# Reshaping a minibinder against a recombinase domain protein

The target is a resolvase/invertase-type recombinase catalytic domain-containing protein from Alphaproteobacteria: MELARAVDRHHRGLTVHINKVHSVRTLALVARELGEDAEWLADLASELEPEDGLIWVYDPEHQDGTMGFSEFGIESLRNLIDIHRSTTK

The starting design is a 90-residue minibinder: SRILLSMLKKLMGRNVAIPFPREDGKHPIFVFAGGKLFFASSSEPPEDEIEFNYDPNVSDEEFEAFLDSLSEEEREKLEELLERVIEKLQ

This is the structural model for those sequences.
Amino acid sequence: MELARAVDRHHRGLTVHINKVHSVRTLALVARELGEDAEWLADLASELEPEDGLIWVYDPEHQDGTMGFSEFGIESLRNLIDIHRSTTK
Amino acid sequence: SRILLSMLKKLMGRNVAIPFPREDGKHPIFVFAGGKLFFASSSEPPEDEIEFNYDPNVSDEEFEAFLDSLSEEEREKLEELLERVIEKLQ
């Protein structure tokens, strides 16, 4: 398995899980945390590319998936919010 | 399992997270991001408003041990889930 070979050798330190913990937050959570409408955020996020931090979440109960965001994806989304609010009213 | 690994390889290069709830109350999560596969576990079931935390330093040994721990029923469910995700990403 090639996936963890590059990161495997850094599995030390004070508490390795604390230093490099990554997160994915679902659209519904991000909307609540930012105080924004979830449907509007979904429209904005449709402009994002995967390298902008958009990560789709699929589980057995959600066949169509839901949008999720890495920490970088949330920053990308904040930038889009600023852009769309600064254009016109 | 060769079938599971083949499906996981098809997901390399995508950016998706795939939680897989288990009956023991632990919910492993496959996170494909940046051309890599990360493996995590959550004590909370998937919900509409949830945060998944994952550690990029999980070893291949831990991941393979997880795969070996699957019952035949769990393996079939995981294969069905992965197949559905692969089809959605076409």
């Amino acid at each position: 398995m090639e996936l963890a070979r590059a990161v495997d050798r850094h599995h030390r330190g004070l508490t390795v899980h604390i230093n490099k913990v990554h997160s994915v937050r679902t659209l519904a959570l991000v909307a609540r945390e930012l105080g924004e409408d979830a449907e509007w955020l979904a429209d904005l996020a449709s402009e994002l590319e995967p390298e902008d931090g958009l990560i789709w979440v699929y589980d057995p109960e959600h066949q169509d998936g839901t949008m999720g965001f890495s920490e970088f994806g949330i920053e990308s989304l904040r930038n889009l919010i600023d852009i769309h609010r600064s254009t016109t009213k | 399992s060769r079938i599971l690994l083949s499906m996981l390889k098809k997901l390399m290069g995508r950016n998706v997270a795939i939680p897989f709830p288990r009956e023991d109350g632990k919910h492993p999560i496959f996170v494909f991001a940046g051309g890599k596969l990360f493996f995590a576990s959550s004590s909370e079931p998937p919900e509409d408003e949830i945060e998944f935390n994952y550690d990029p330093n999980v070893s291949d040994e831990e991941f393979e041990a997880f795969l070996d721990s699957l019952s035949e029923e769990e393996r079939e469910k995981l294969e069905e889930l992965l197949e559905r995700v692969i089809e959605k990403l076409q």

The site spans two target strands, H22–T26 and L54–Y58, and neighboring loops and helices. The binder's first strand pairs with target W56 and Y58, its fourth strand runs beside target V24, and its third helix covers target Y58 and the loop that follows.

All structures and binding effects here are computed, and none of these binders has been made or assayed. Each variant carries substitutions in the best design so far and is compared with it.

## 1. D48N and E51N

Binder loop residue D48 hydrogen-bonds through its backbone to target T26. On the fourth strand, E51 touches target S23 and forms a salt bridge with R25. Replacing both with asparagine leaves predicted binding about the same, so neither substitution is kept. The binder shifts, N48 retains the backbone bond and N51 meets target L29, suggesting that this salt bridge is dispensable.

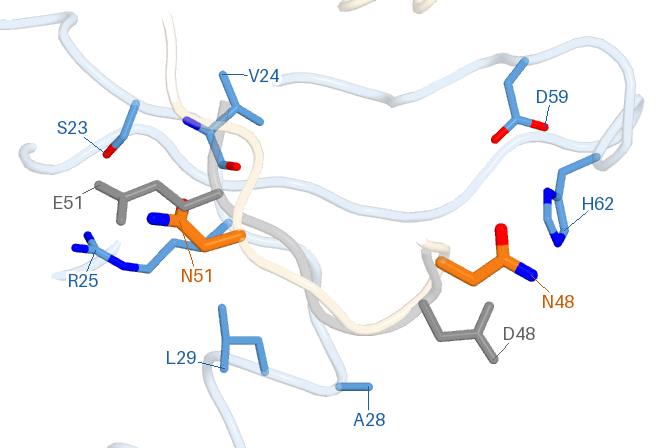
D48N and E51N near target S23, R25 and L29, with old side chains gray, new ones orange and target residues blue. Dashes in these pictures mark polar contacts in a single prediction; the text goes by what most predictions agree on, which may be fewer bonds.

## 2. P19V and E44K

P19, on the binder's first strand, rests against target V57 and D59, while loop residue E44 makes no lasting contact. This variant is predicted to bind far better and becomes the best design so far. V19 forms a backbone hydrogen bond with target Y58, binder R84 gains a hydrogen bond to target Q63, and K44 stays unengaged. Valine supplies the backbone NH that proline lacks, so improved strand pairing is a likely reason, although E44K may contribute.

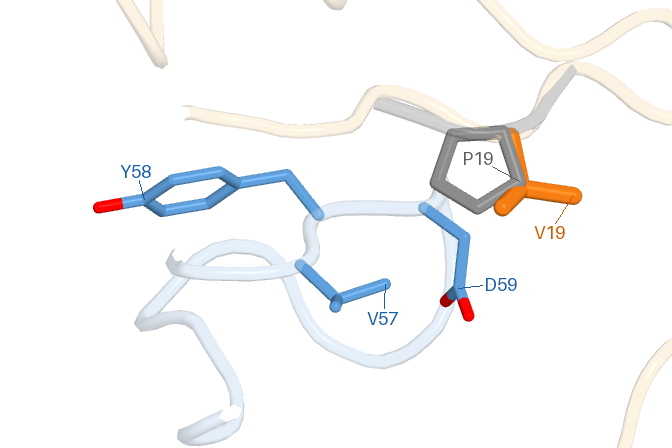
P19V beside target V57, Y58 and D59.

## 3. L8H and L81V

L8, in the binder's first helix, lies outside the interface, while L81, in the third, covers target D59 and P60. The pair is expected to hurt binding and is dropped. In the shifted complex, neither new residue holds a target contact. Valine may be too short to reach the loop, and histidine could disturb the binder's fold.

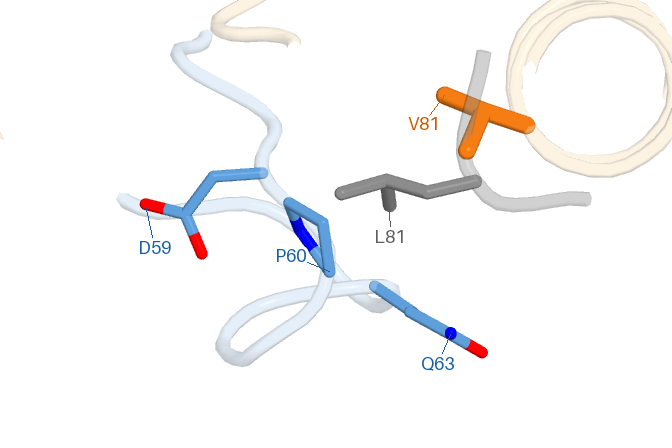
L81V with target D59, P60 and Q63.

## 4. L5F and V85F

Binder L5, in the first helix, has no stable target partner, and V85, in the third, sits against target Y58. The result is a far poorer predicted binder and is discarded. F85 still meets Y58 and F5 remains outside the interface, so the contacts offer little explanation. Crowding by the larger rings is one possibility.

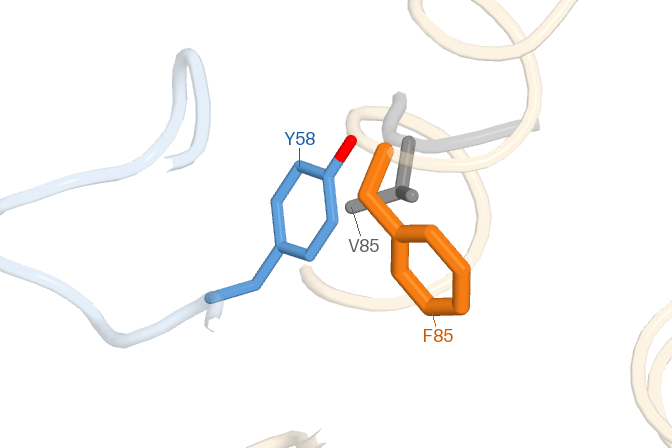
V85F at target Y58, with the old binder overlaid on the new pose.

## 5. A17Y and R84Y

Binder A17 pairs with the backbone of target W56 and Y58 and touches V57. In the third helix, R84 hydrogen-bonds to target Q63. The tyrosines are predicted to be harmless but bring no clear gain, and are not kept. As the pose adjusts, Y17 preserves the pairing and reaches target I55, while Y84 lies against target Q63 and hydrogen-bonds to D64. Both positions appear to have room for a ring.

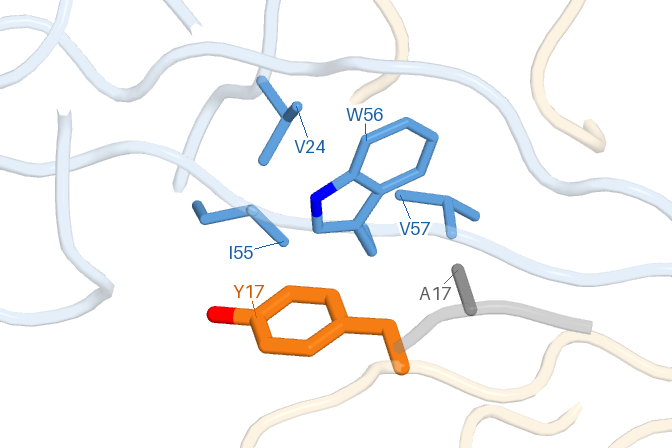
A17Y among target V24, I55, W56 and V57.

## 6. E64A and R84K

Binder E64, in the second helix, is off the interface, while R84 leans on target Q63 and hydrogen-bonds to it. These substitutions are expected neither to help nor to hurt, and the best design so far stands. A64 gains no contact and K84 reproduces arginine's, plausibly because lysine is also a long, flexible hydrogen-bond donor.

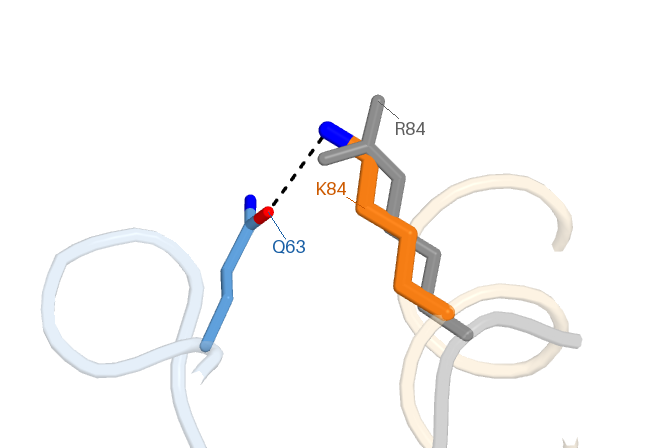
R84K next to target Q63.

## 7. E49A and F52Y

On the binder's fourth strand, E49 touches target L29 and F52 touches target V24. Predicted binding hardly changes, and the variant is set aside. A49 fits against target A28 and L29, Y52 makes a backbone hydrogen bond with target V24, and binder R84 swaps its bond to target Q63 for a salt bridge with D64. These exchanges may roughly cancel.

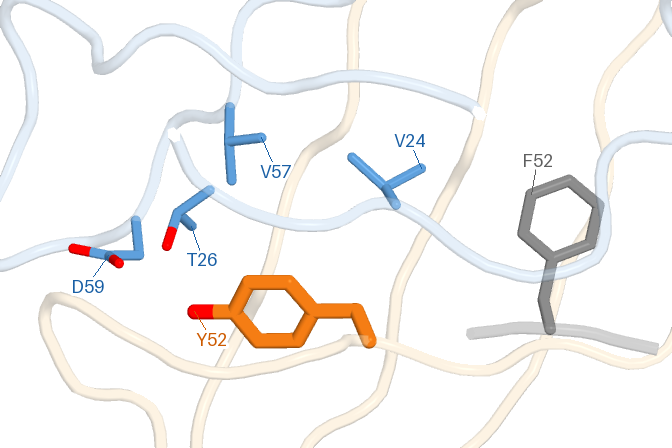
F52Y near target V24, T26 and V57, with the old binder overlaid on the new pose.

## 8. I18W and V85M

Binder I18, on the first strand, grazes target Y58, the residue that V85 rests on. Enlarging both is predicted to weaken binding greatly, so neither substitution survives. W18 and M85 both contact Y58, but the binder moves and its L81 loses target P60. Extra bulk around the tyrosine may push the helix out of place.

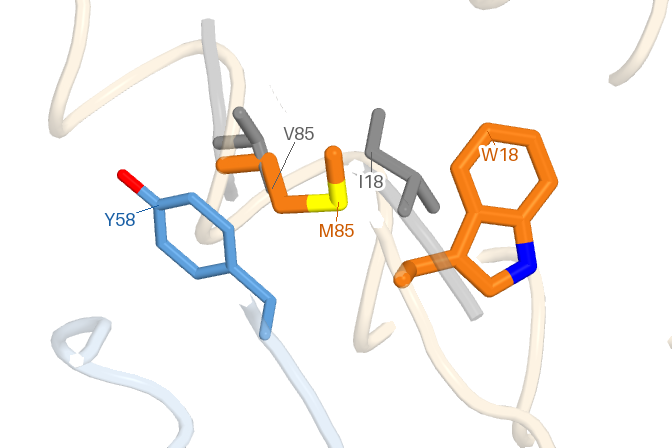
I18W and V85M around target Y58.

## 9. N15F and E47D

N15, on the binder's first strand, touches target P50 and pairs with the backbone of W56. Binder loop residue E47 has no persistent contact. The variant is predicted to bind about equally well and is not adopted. F15 keeps the same interactions and D47 adds none, consistent with position 15 working mainly through its backbone.

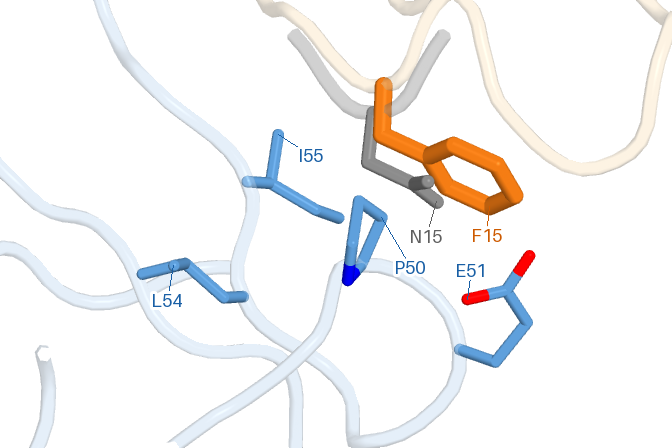
N15F near target P50, E51, L54 and I55.

## 10. Y54E and R84S

Binder loop residue Y54 lies against target H22, and R84 hydrogen-bonds to target Q63. Together the substitutions are predicted to strengthen binding, giving a new best design so far. E54 has no lasting contact and S84 only brushes Q63. However, binder F52 now settles against target H22 and S23, and D48 trades its backbone bond to target T26 for a side-chain one. The gain may come from this rearrangement, though neither substitution can be credited alone.

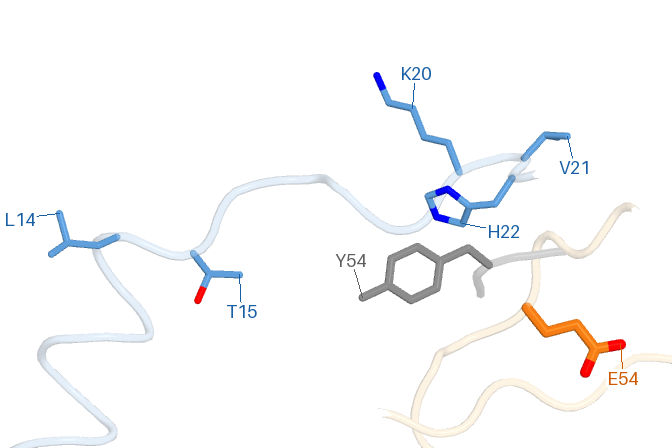
Y54E near target K20, V21 and H22.

## 11. V31F and L81T

V31, on the binder's second strand, only just reaches target V24, while L81 covers target D59 and P60. This pair is predicted to be very harmful and is rejected. F31 reaches target V21 and I55, but T81 merely skims the loop, and the repositioned binder loses the backbone bond from N15 to target W56. The added packing apparently cannot repay these losses.

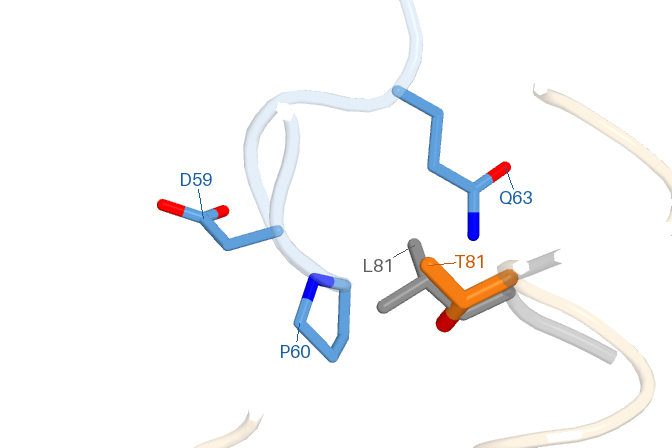
L81T beside target D59, P60 and Q63.

## 12. F38V and K88T

Binder F38, on the third strand, makes no regular target contact. K88, in the third helix, lies along target Q63 and D64, forming a salt bridge with the latter. The variant is a poorer predicted binder and is dropped. The pose changes, with T88 scarcely reaching target Y58 and Q63. Losing the charge pair is a plausible cost, and V38, still off the interface, may loosen the fold.

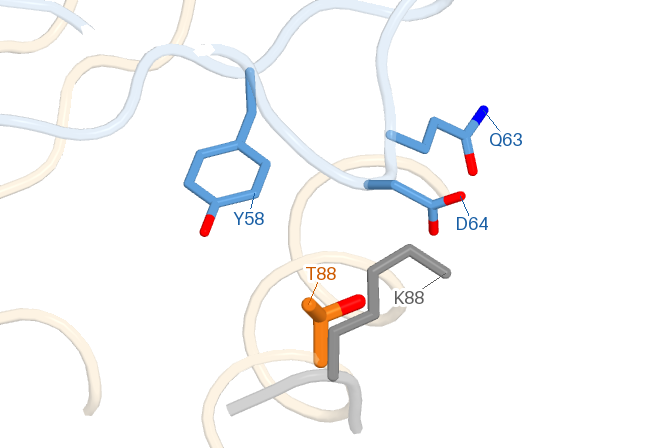
K88T with target Y58, Q63 and D64.

## 13. I50V and L81D

I50, on the binder's fourth strand, pairs with the backbone of target V24, and L81 sits on target D59 and P60. The substitutions are expected to hurt binding and are not retained. V50 preserves the pairing, but D81 loses hold of the loop. A short, negative side chain probably makes a poor neighbor for target D59.

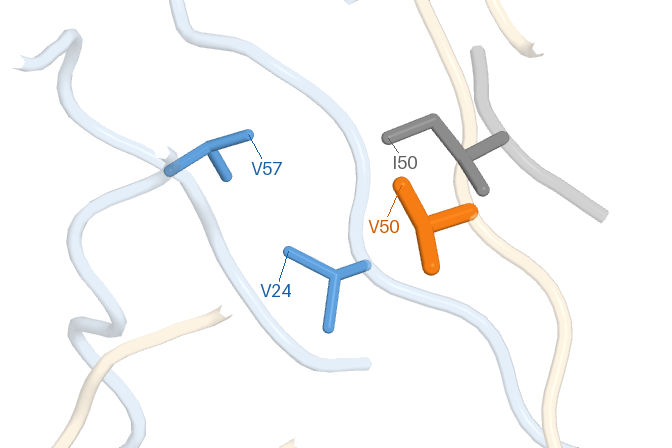
I50V near target V24 and V57.

## 14. K36G and L89A

Binder K36, on the third strand, has no firm target contact, and L89, in the third helix, lightly touches target Y58. The variant is predicted to bind much worse and is discarded. G36 grazes target A6, A89 still brushes Y58, and in the altered pose binder I18 loses its packing against that tyrosine. Contacts at the substituted positions explain little, but glycine may destabilize the strand.

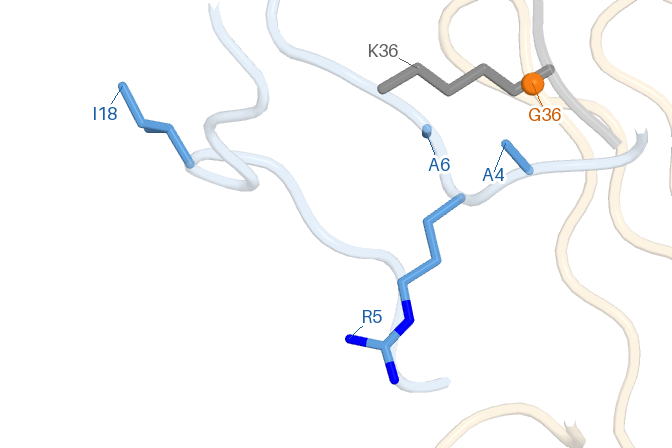
K36G near target A4, R5 and A6.

## 15. E49Y and N53D

In the best design so far, E49 touches target S23 and forms a salt bridge with R25, while binder loop residue N53 skims target K20 and V21. This combination is predicted to weaken binding and is left behind. The binder shifts, Y49 lies against target R25 and L29, and D53 makes no stable contact. The lost salt bridge may matter: E49A is tolerated in variant 7, but its parent design lacks that bridge.

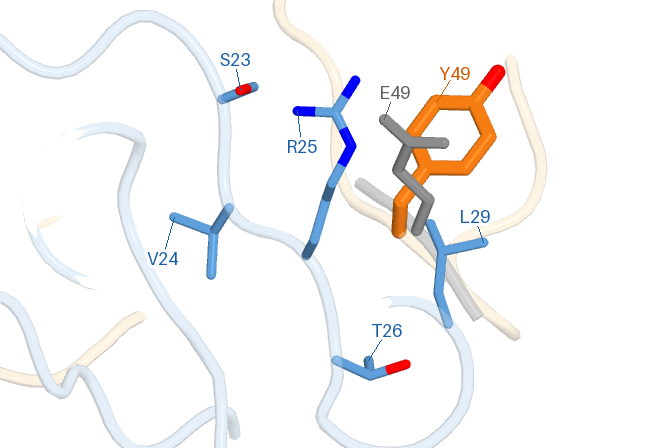
E49Y beside target S23, R25 and L29.

## 16. V19S and S84R

Binder V19 pairs with the backbone of target Y58, and S84 makes glancing contact with target Q63. The outcome is a far poorer predicted binder, and neither substitution is kept. S19 retains the backbone bond and R84 meets Q63, but the pose moves, separating binder K88 from target Q63 and breaking the bond from D48 to target T26. Valine's strand-favoring branched shape may matter beyond its NH, and restoring arginine may also undo some of variant 10's gain.

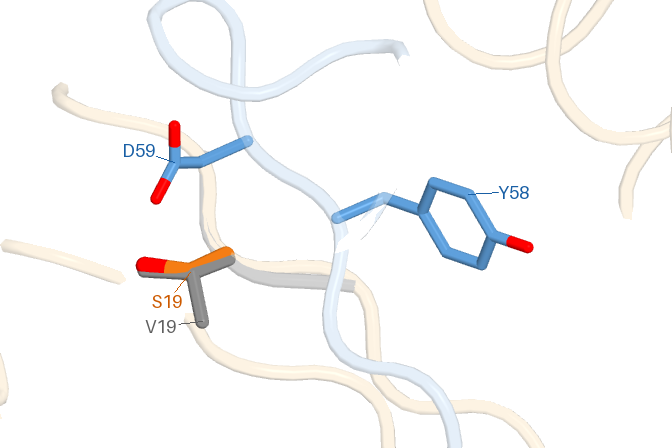
V19S at target Y58 and D59, with the old binder overlaid on the new pose.

## The final design and what the target wants

The best design overall carries P19V, E44K, Y54E and R84S and is predicted to bind far better than the start, with a confidently modelled interface.

Its sequence is: SRILLSMLKKLMGRNVAIVFPREDGKHPIFVFAGGKLFFASSSKPPEDEIEFNEDPNVSDEEFEAFLDSLSEEEREKLEELLESVIEKLQ

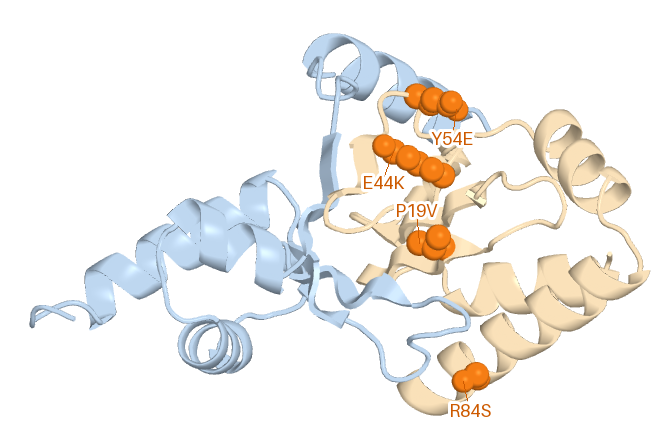
The final complex, with the target pale blue, the binder pale orange and the substituted side chains as orange spheres.

The predictions favor a binder that pairs its backbone with both target strands: positions 15, 17 and 19 with target W56 and Y58, and positions 48, 50 and 52 with target T26, V24 and H22. Because the substitutions come in pairs, individual side-chain preferences are inferences. They point to valine at 19, modest hydrophobic residues at 18 and 85 around target Y58, and leucine at 81 over target D59 and P60. In the final model, binder D48, E49 and K88 complement the charges of target R32, R25 and D64, respectively.

Binder positions 15 and 17 tolerate aromatic rings, and 84 needs no long side chain. The predictions argue against crowding target Y58, putting a shorter or polar residue at 81, removing the final salt bridges at 49 and 88, or placing proline or serine at 19. Glycine at 36, in a supporting strand, also looks risky.